Mutating a minibinder against SKP2A

The target is the putative F-box protein SKP2A from Mesangiospermae.

Target sequence: MNSLVQSLAPKFTKLQVLSLRQDRPQLEDIAVETVATLCHDLRDLDLSKSFRLTDCSLYSLANGCPRLTKLNISGCSAFSDSALAYLTSYCRNLKSLNLCGCVRAATDRALQAIAYNCSQLQTLNLGWCEDISDNGVTSLASGCPDLRALDLCGCVLITGFDFDDVAEALLLEDVFALTLV

Starting binder: MRRRGGRYVFILFIKIPRLRGLETRDEFIEAVDETLDAVEDYLEDDQIEALREYYREELEEAESRDEMFLLMVDLKDDIARLFRENWDRENQ

A model of the two together, with the target as the first chain:
Amino acid sequence: MNSLVQSLAPKFTKLQVLSLRQDRPQLEDIAVETVATLCHDLRDLDLSKSFRLTDCSLYSLANGCPRLTKLNISGCSAFSDSALAYLTSYCRNLKSLNLCGCVRAATDRALQAIAYNCSQLQTLNLGWCEDISDNGVTSLASGCPDLRALDLCGCVLITGFDFDDVAEALLLEDVFALTLV
Amino acid sequence: MRRRGGRYVFILFIKIPRLRGLETRDEFIEAVDETLDAVEDYLEDDQIEALREYYREELEEAESRDEMFLLMVDLKDDIARLFRENWDRENQ
Repeated sequence: MNSLVQSLAPKFTKLQVLSLRQDRPQLEDIAVETVATLCHDLRDLDLSKSFRLTDCSLYSLANGCPRLTKLNISGCSAFSDSALAYLTSYCRNLKSLNLCGCVRAATDRALQAIAYNCSQLQTLNLGWCEDISDNGVTSLASGCPDLRALDLCGCVLITGFDFDDVAEALLLEDVFALTLV
Repeated sequence: MRRRGGRYVFILFIKIPRLRGLETRDEFIEAVDETLDAVEDYLEDDQIEALREYYREELEEAESRDEMFLLMVDLKDDIARLFRENWDRENQ
């Protein structure tokens, strides 16, 4: 995979949509760096399940792909919250962000950075992100007025705040929620 | 998602087993079972049993903790998809 990405990226520098999802992920930072330095028009990028990727990949994407609107990094468990915050400060046009299983990156601090930088966000997946608390969700409500889908499954620190309070914070007429005990 | 002309947010909030600290295959198998038990009122019985059988088989073949963790990410995606499909069918 890595060699293929490195050899093909120079030929597709106008690429806007790229999926590198694999059943047995082998993707490493050098492939992401190559894409980020050559494919500056990327809007949609899927790196899901690439657990070998490190903060270097997020730094590369921030510097090379500021036009990203959709980013899937689910299952990329090695990213830190600092690198995610760095990414959001450059990729301000994000509308969809999948952080499912990003156990180190998805913290209340990172959610504050998302809320501050990504005001157009519409979809956020925080599944299995066990460090997220009510404070992080409140930050999102304050900073992301267009938010319309939020996945909190497996966020064990969420204490079950009143969903009417969420609707008020997000200026919504209604909230649909699935709560399982 | 019950009002015409209104704005909605779709929140999926499921209290399911903590994954931090799981190391063994048996612990991940138990986590799948607990997760599926937690959602059984929202999915059809055959959907639950298909997921349980599939993920038990995949966990038996997994060769590392990282692979088992990625299976949990896949499981959550399957549950969310099936829940949305079932909800849409029953409400519109």

Every structure and outcome here reflects how a prediction model sees the interface, and none is a laboratory measurement.

1. What happens on mutating phenylalanine 69 to tyrosine and methionine 72 to histidine in the binder's third helix? Computed binding goes down sharply. In the starting design, Phe69 rests on target Gly101, while Met72 lies against target Trp128 and hydrogen-bonds to it through the backbone. The mutant cannot be placed reliably, so a dislike of polar groups here is only an inference.

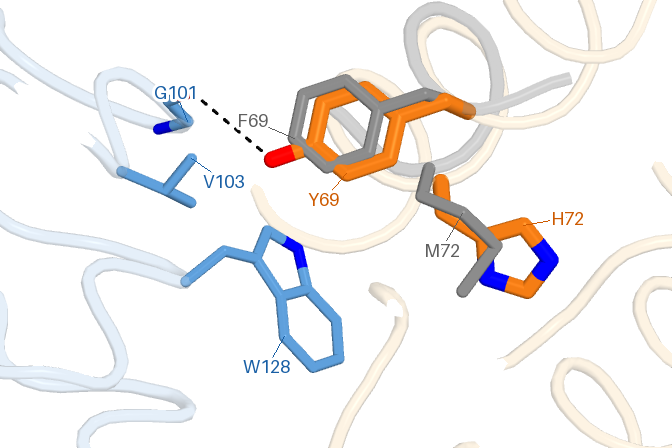
Phenylalanine 69 to tyrosine and methionine 72 to histidine, with old side chains gray, new ones orange, and target Gly101, Val103 and Trp128 blue. In every panel, a dashed line is a polar contact in that particular model; the text goes by what most predictions agree on, which may be fewer bonds.

2. How does the binder fare with phenylalanine 10 to methionine in its strand and isoleucine 14 to lysine in the following loop? It outperforms the start in silico and becomes the working design. The pose moves, and both positions now only graze the target, giving up backbone hydrogen bonds to its Arg148, Leu150 and Gly154. These losses do not explain the gain.

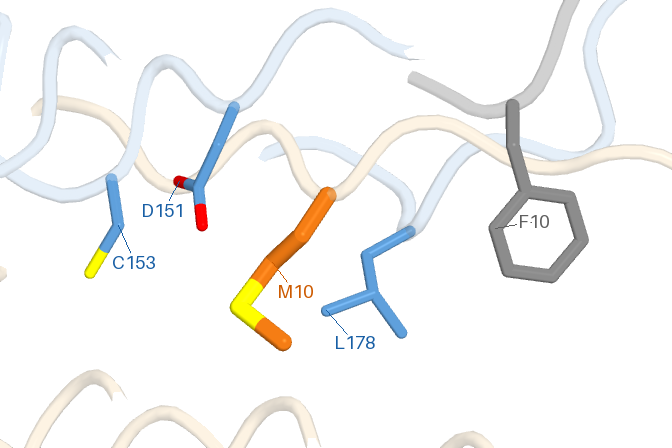
Phenylalanine 10 to methionine near target Asp151, Cys153 and Leu178, with the old binder overlaid on the new pose.

3. What about alanine 38 to arginine in the first helix and leucine 70 to glutamine in the third? This is a far poorer predicted binder than the working design. Position 38 makes no lasting contact either way. Gln70 keeps leucine's contacts with target Lys49, Phe51 and Gly75 and adds a hydrogen bond, but the binder shifts and its Lys76 stops packing against target Asp151. A polar amide may suit the surface around Phe51 less well than leucine.

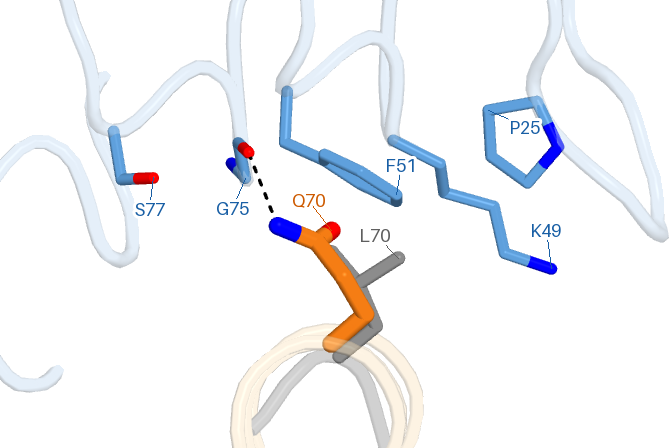
Leucine 70 to glutamine beside target Lys49, Phe51 and Gly75.

4. What follows from methionine 72 to lysine and lysine 76 to proline, both in the third helix? The mutant is predicted to bind more weakly. Lys72 preserves the contacts with target Trp128, but Pro76 loses the salt bridge to target Asp151 and the packing against Cys100 and Gly127. Proline also tends to disrupt helices, making it the likelier cause.

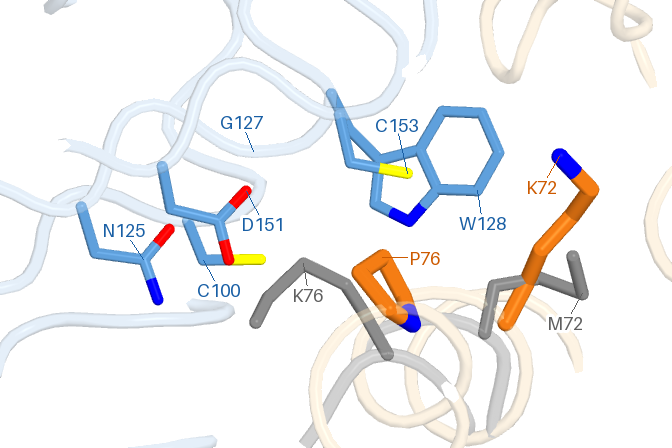
Methionine 72 to lysine and lysine 76 to proline near target Cys100, Trp128 and Asp151.

5. How do arginine 18 to phenylalanine in the loop and leucine 70 to glutamate affect the binder? It underperforms badly in silico. Arg18 lies against target Glu130 and Val156 in the working design, but the mutant has no dependable pose to compare. Burying a charge beside target Phe51 is one possible cost.

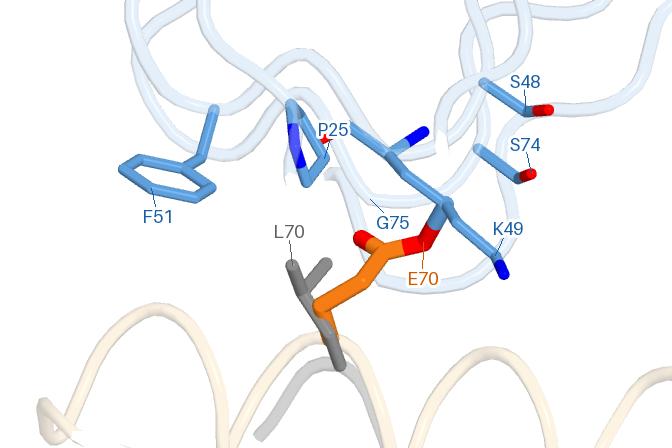
Leucine 70 to glutamate with target Lys49, Phe51 and Gly75.

6. What do the loop mutations lysine 15 to tyrosine and leucine 19 to tyrosine do? The result is expected to be a much weaker binder. Position 15, previously free, brushes target Leu180, and Tyr19 keeps leucine's contacts with target Trp128 and Glu130. The damage may be indirect: binder Met72, Val73 and Asp74 lose interactions with target Trp128, Cys100 and Arg21, respectively.

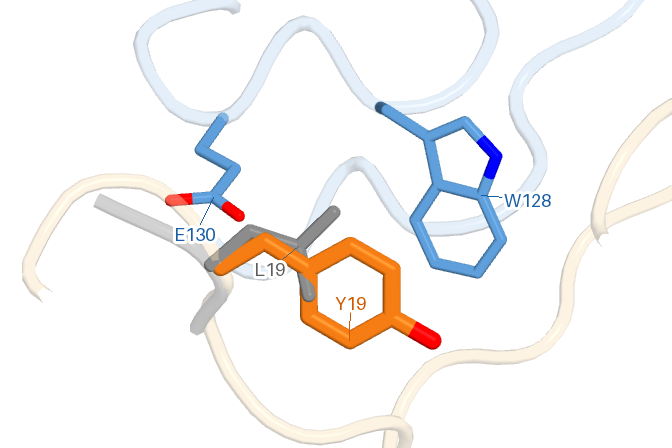
Leucine 19 to tyrosine beside target Trp128 and Glu130.

7. What if leucine 70 to glutamine is paired with a loop mutation, glutamate 63 to lysine? Computed binding goes down. Neither residue at 63 engages the target steadily. Gln70 again hydrogen-bonds to the backbone of target Gly75, but now leaves Phe51. Together with step 3, this suggests that the bond is a poor trade for a hydrophobic side chain, though neither step isolates the mutation.

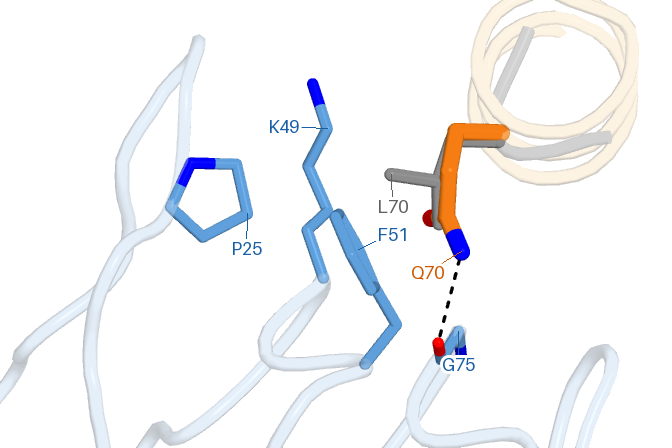
Leucine 70 to glutamine among target Pro25, Lys49, Phe51 and Gly75.

8. Where do arginine 18 to methionine and, in the third helix, alanine 80 to arginine lead? They give a poorer predicted binder. Met18 stays on target Val156 but loses Glu130. Arg80 forms a salt bridge with target Asp151, which alanine hardly reaches, while binder Lys76 loses its packing there. The two positive side chains may compete for one partner.

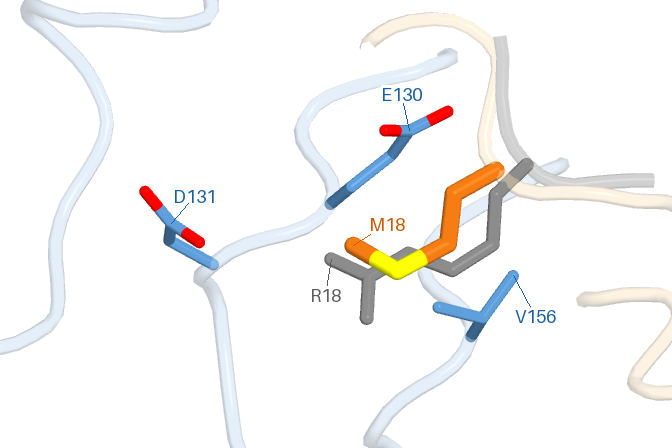
Arginine 18 to methionine near target Glu130, Asp131 and Val156.

9. What is the effect of isoleucine 11 to glutamine in the strand and aspartate 77 to glutamate in the third helix? Computed binding is about level, and the working design stays. In a shifted pose, Gln11 gives up faint contacts with target Leu152, Ala177 and Leu178, while the longer Glu77 reaches target Arg21 for a salt bridge. The changes may offset each other, or both may matter little.

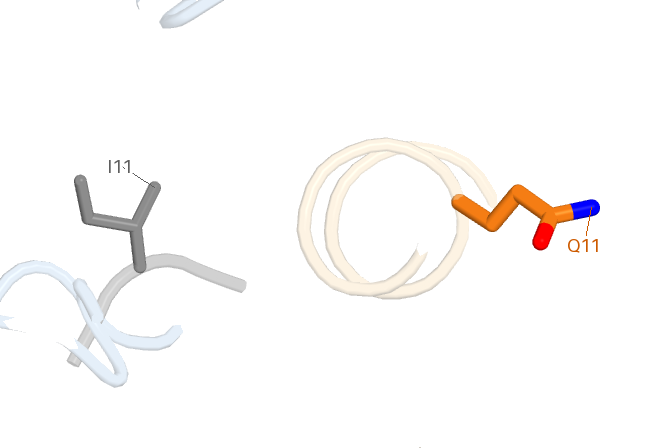
Isoleucine 11 to glutamine, with the old binder overlaid on the new pose and no target residue near enough to draw.

10. What comes of arginine 18 to proline together with valine 73 to isoleucine in the third helix? The mutant is predicted to bind more tightly, and both mutations are kept. Pro18 only skims the target, but the larger Ile73 extends from target Cys100 to Ser74 and Gly75. The pose adjusts, giving binder Met10 backbone hydrogen bonds to target Arg148 and Leu150, and binder Leu12 one to Leu150. Fuller packing and strand pairing plausibly outweigh the contacts lost elsewhere along the helix.

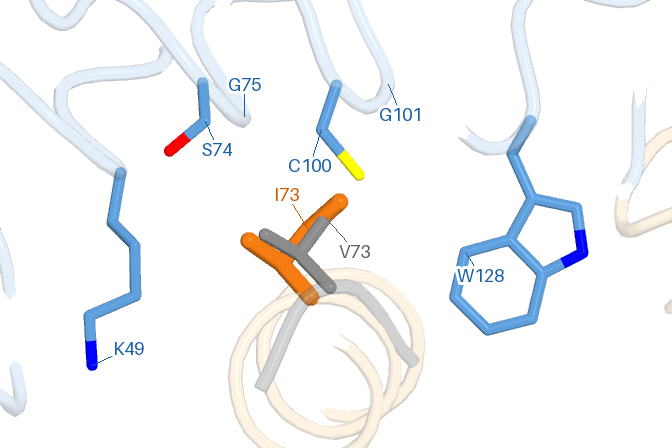
Valine 73 to isoleucine beside target Ser74, Gly75 and Cys100.

11. How does the working design respond to proline 18 to lysine and leucine 70 to phenylalanine? The mutant underperforms in silico. Lys18 settles against target Glu130, and Phe70 exchanges target Pro25 for Gly75. The helix regains some contacts, but binder Met10 and Leu12 lose backbone bonds to target Arg148 and Leu150, respectively. This partly reverses step 10, hinting that strand pairing matters more.

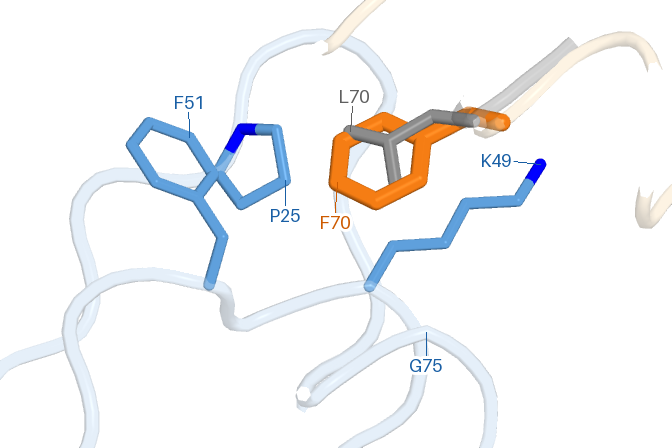
Leucine 70 to phenylalanine among target Pro25, Lys49, Phe51 and Gly75.

12. What about methionine 10 to valine with isoleucine 73 to alanine? Computed binding drops steeply. Val10 moves to target Ala177, and binder Val9 takes over the backbone bonds to target Arg148 and Leu150, as though the strand has slipped by one residue. Ala73 loses target Ser74 and Gly75 and scarcely reaches Cys100, probably because it is too small. Either mutation could be responsible.

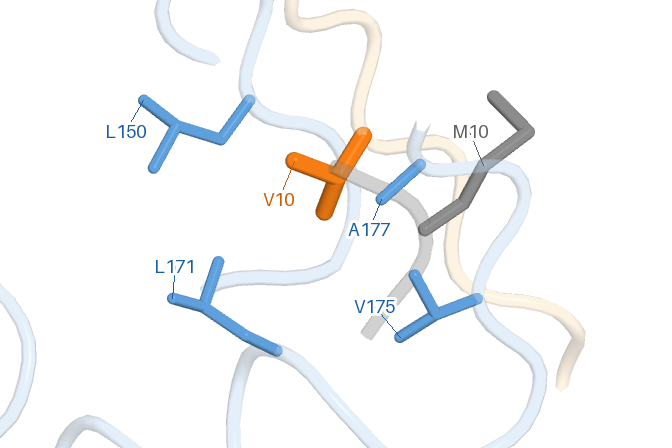
Methionine 10 to valine near target Leu150, Val175 and Ala177, with the old binder overlaid on the new pose.

13. What results from valine 9 to phenylalanine in the strand and arginine 20 to histidine in the loop? This design is expected to be a weaker binder. Phe9 loses valine's contact with target Leu170 and takes the backbone bond to target Arg148 from binder Met10, again suggesting slippage. Histidine, shorter and mostly neutral, keeps the backbone hydrogen bond but loses arginine's salt bridges to target Glu130 and Asp131.

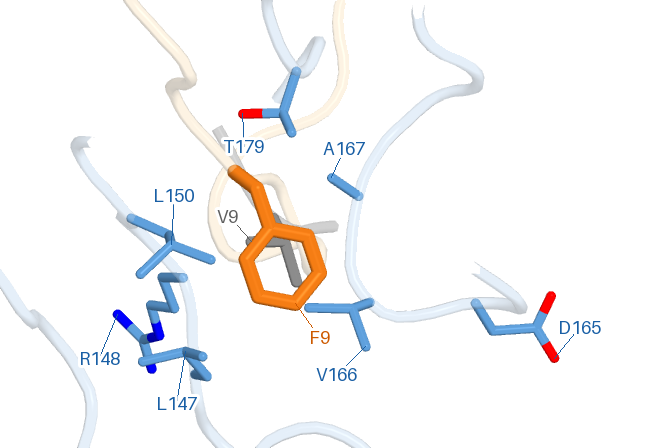
Valine 9 to phenylalanine near target Leu147, Arg148 and Leu150.

14. How do isoleucine 16 to leucine in the loop and arginine 84 to tyrosine in the third helix fare? They make a better predicted binder, which becomes the working design. Like isoleucine, Leu16 nestles against target Trp128, Cys153 and Gly154. Tyr84 lightly touches target Ala149, whereas arginine has no steady partner, and binder Arg20 loses its salt bridge to target Glu130. Leucine's shape may fit better, but the contacts offer no clear explanation.

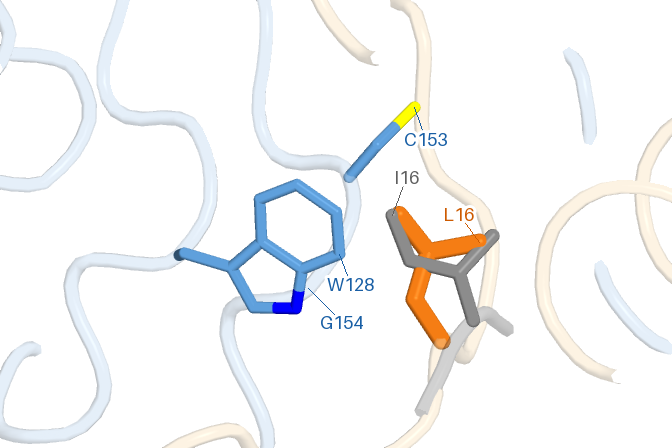
Isoleucine 16 to leucine against target Trp128, Cys153 and Gly154.

15. What happens with leucine 12 to phenylalanine in the strand and leucine 16 to glycine? Computed binding goes down. As the pose shifts, Phe12 moves from target Asp151 to Leu180 and loses the backbone bonds to Leu150 and Leu152. Gly16, lacking a side chain, lets go of the target, and binder Lys14 loses its backbone bond to target Gly154. Lost packing and a more flexible loop may both contribute.

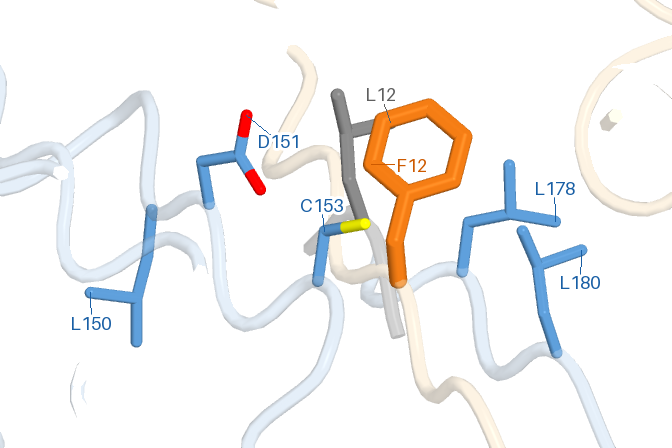
Leucine 12 to phenylalanine near target Leu150, Asp151, Cys153 and Leu180.

The best design is that of step 14, a far better predicted binder than the start. It carries Met10, Lys14, Leu16, Pro18, Ile73 and Tyr84.

Final binder: MRRRGGRYVMILFKKLPPLRGLETRDEFIEAVDETLDAVEDYLEDDQIEALREYYREELEEAESRDEMFLLMIDLKDDIARLFYENWDRENQ

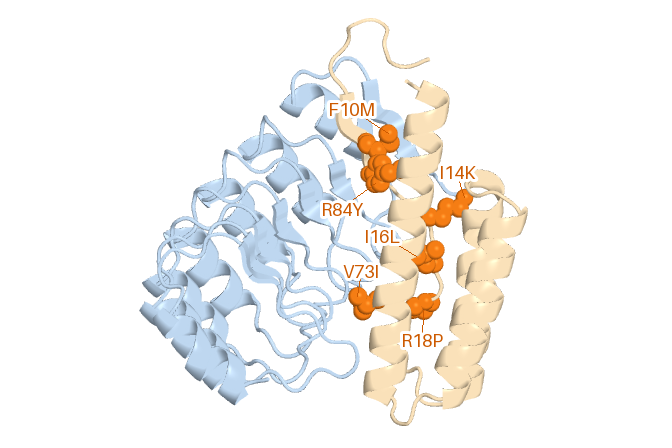
The final complex, with the target pale blue, the binder pale orange and side chains that differ from the start as orange spheres.

What does this target want from a binder? Because the mutations come in pairs, individual preferences are inferred. The predictions favor a strand whose positions 10 and 12 pair with the target backbone at Arg148, Leu150, Leu152 and Cys153. In the following loop, they favor aliphatic side chains at 16 and 19 against target Trp128, and arginine at 20 beside target Glu130 and Asp131.

In the binder's third helix, they favor leucine at 70 against target Phe51, methionine at 72 against Trp128, and a hydrophobic residue of isoleucine's size at 73 against Cys100. Charges complete this face, with binder Lys76 meeting target Asp151 and the acids at 74 and 77 meeting target Arg21.

The predictions argue against polar or aromatic replacements at 70, proline at 76, very small residues at 16 or 73, and strand mutations that displace the backbone pairing. An added hydrogen bond or salt bridge is no guarantee of better computed binding.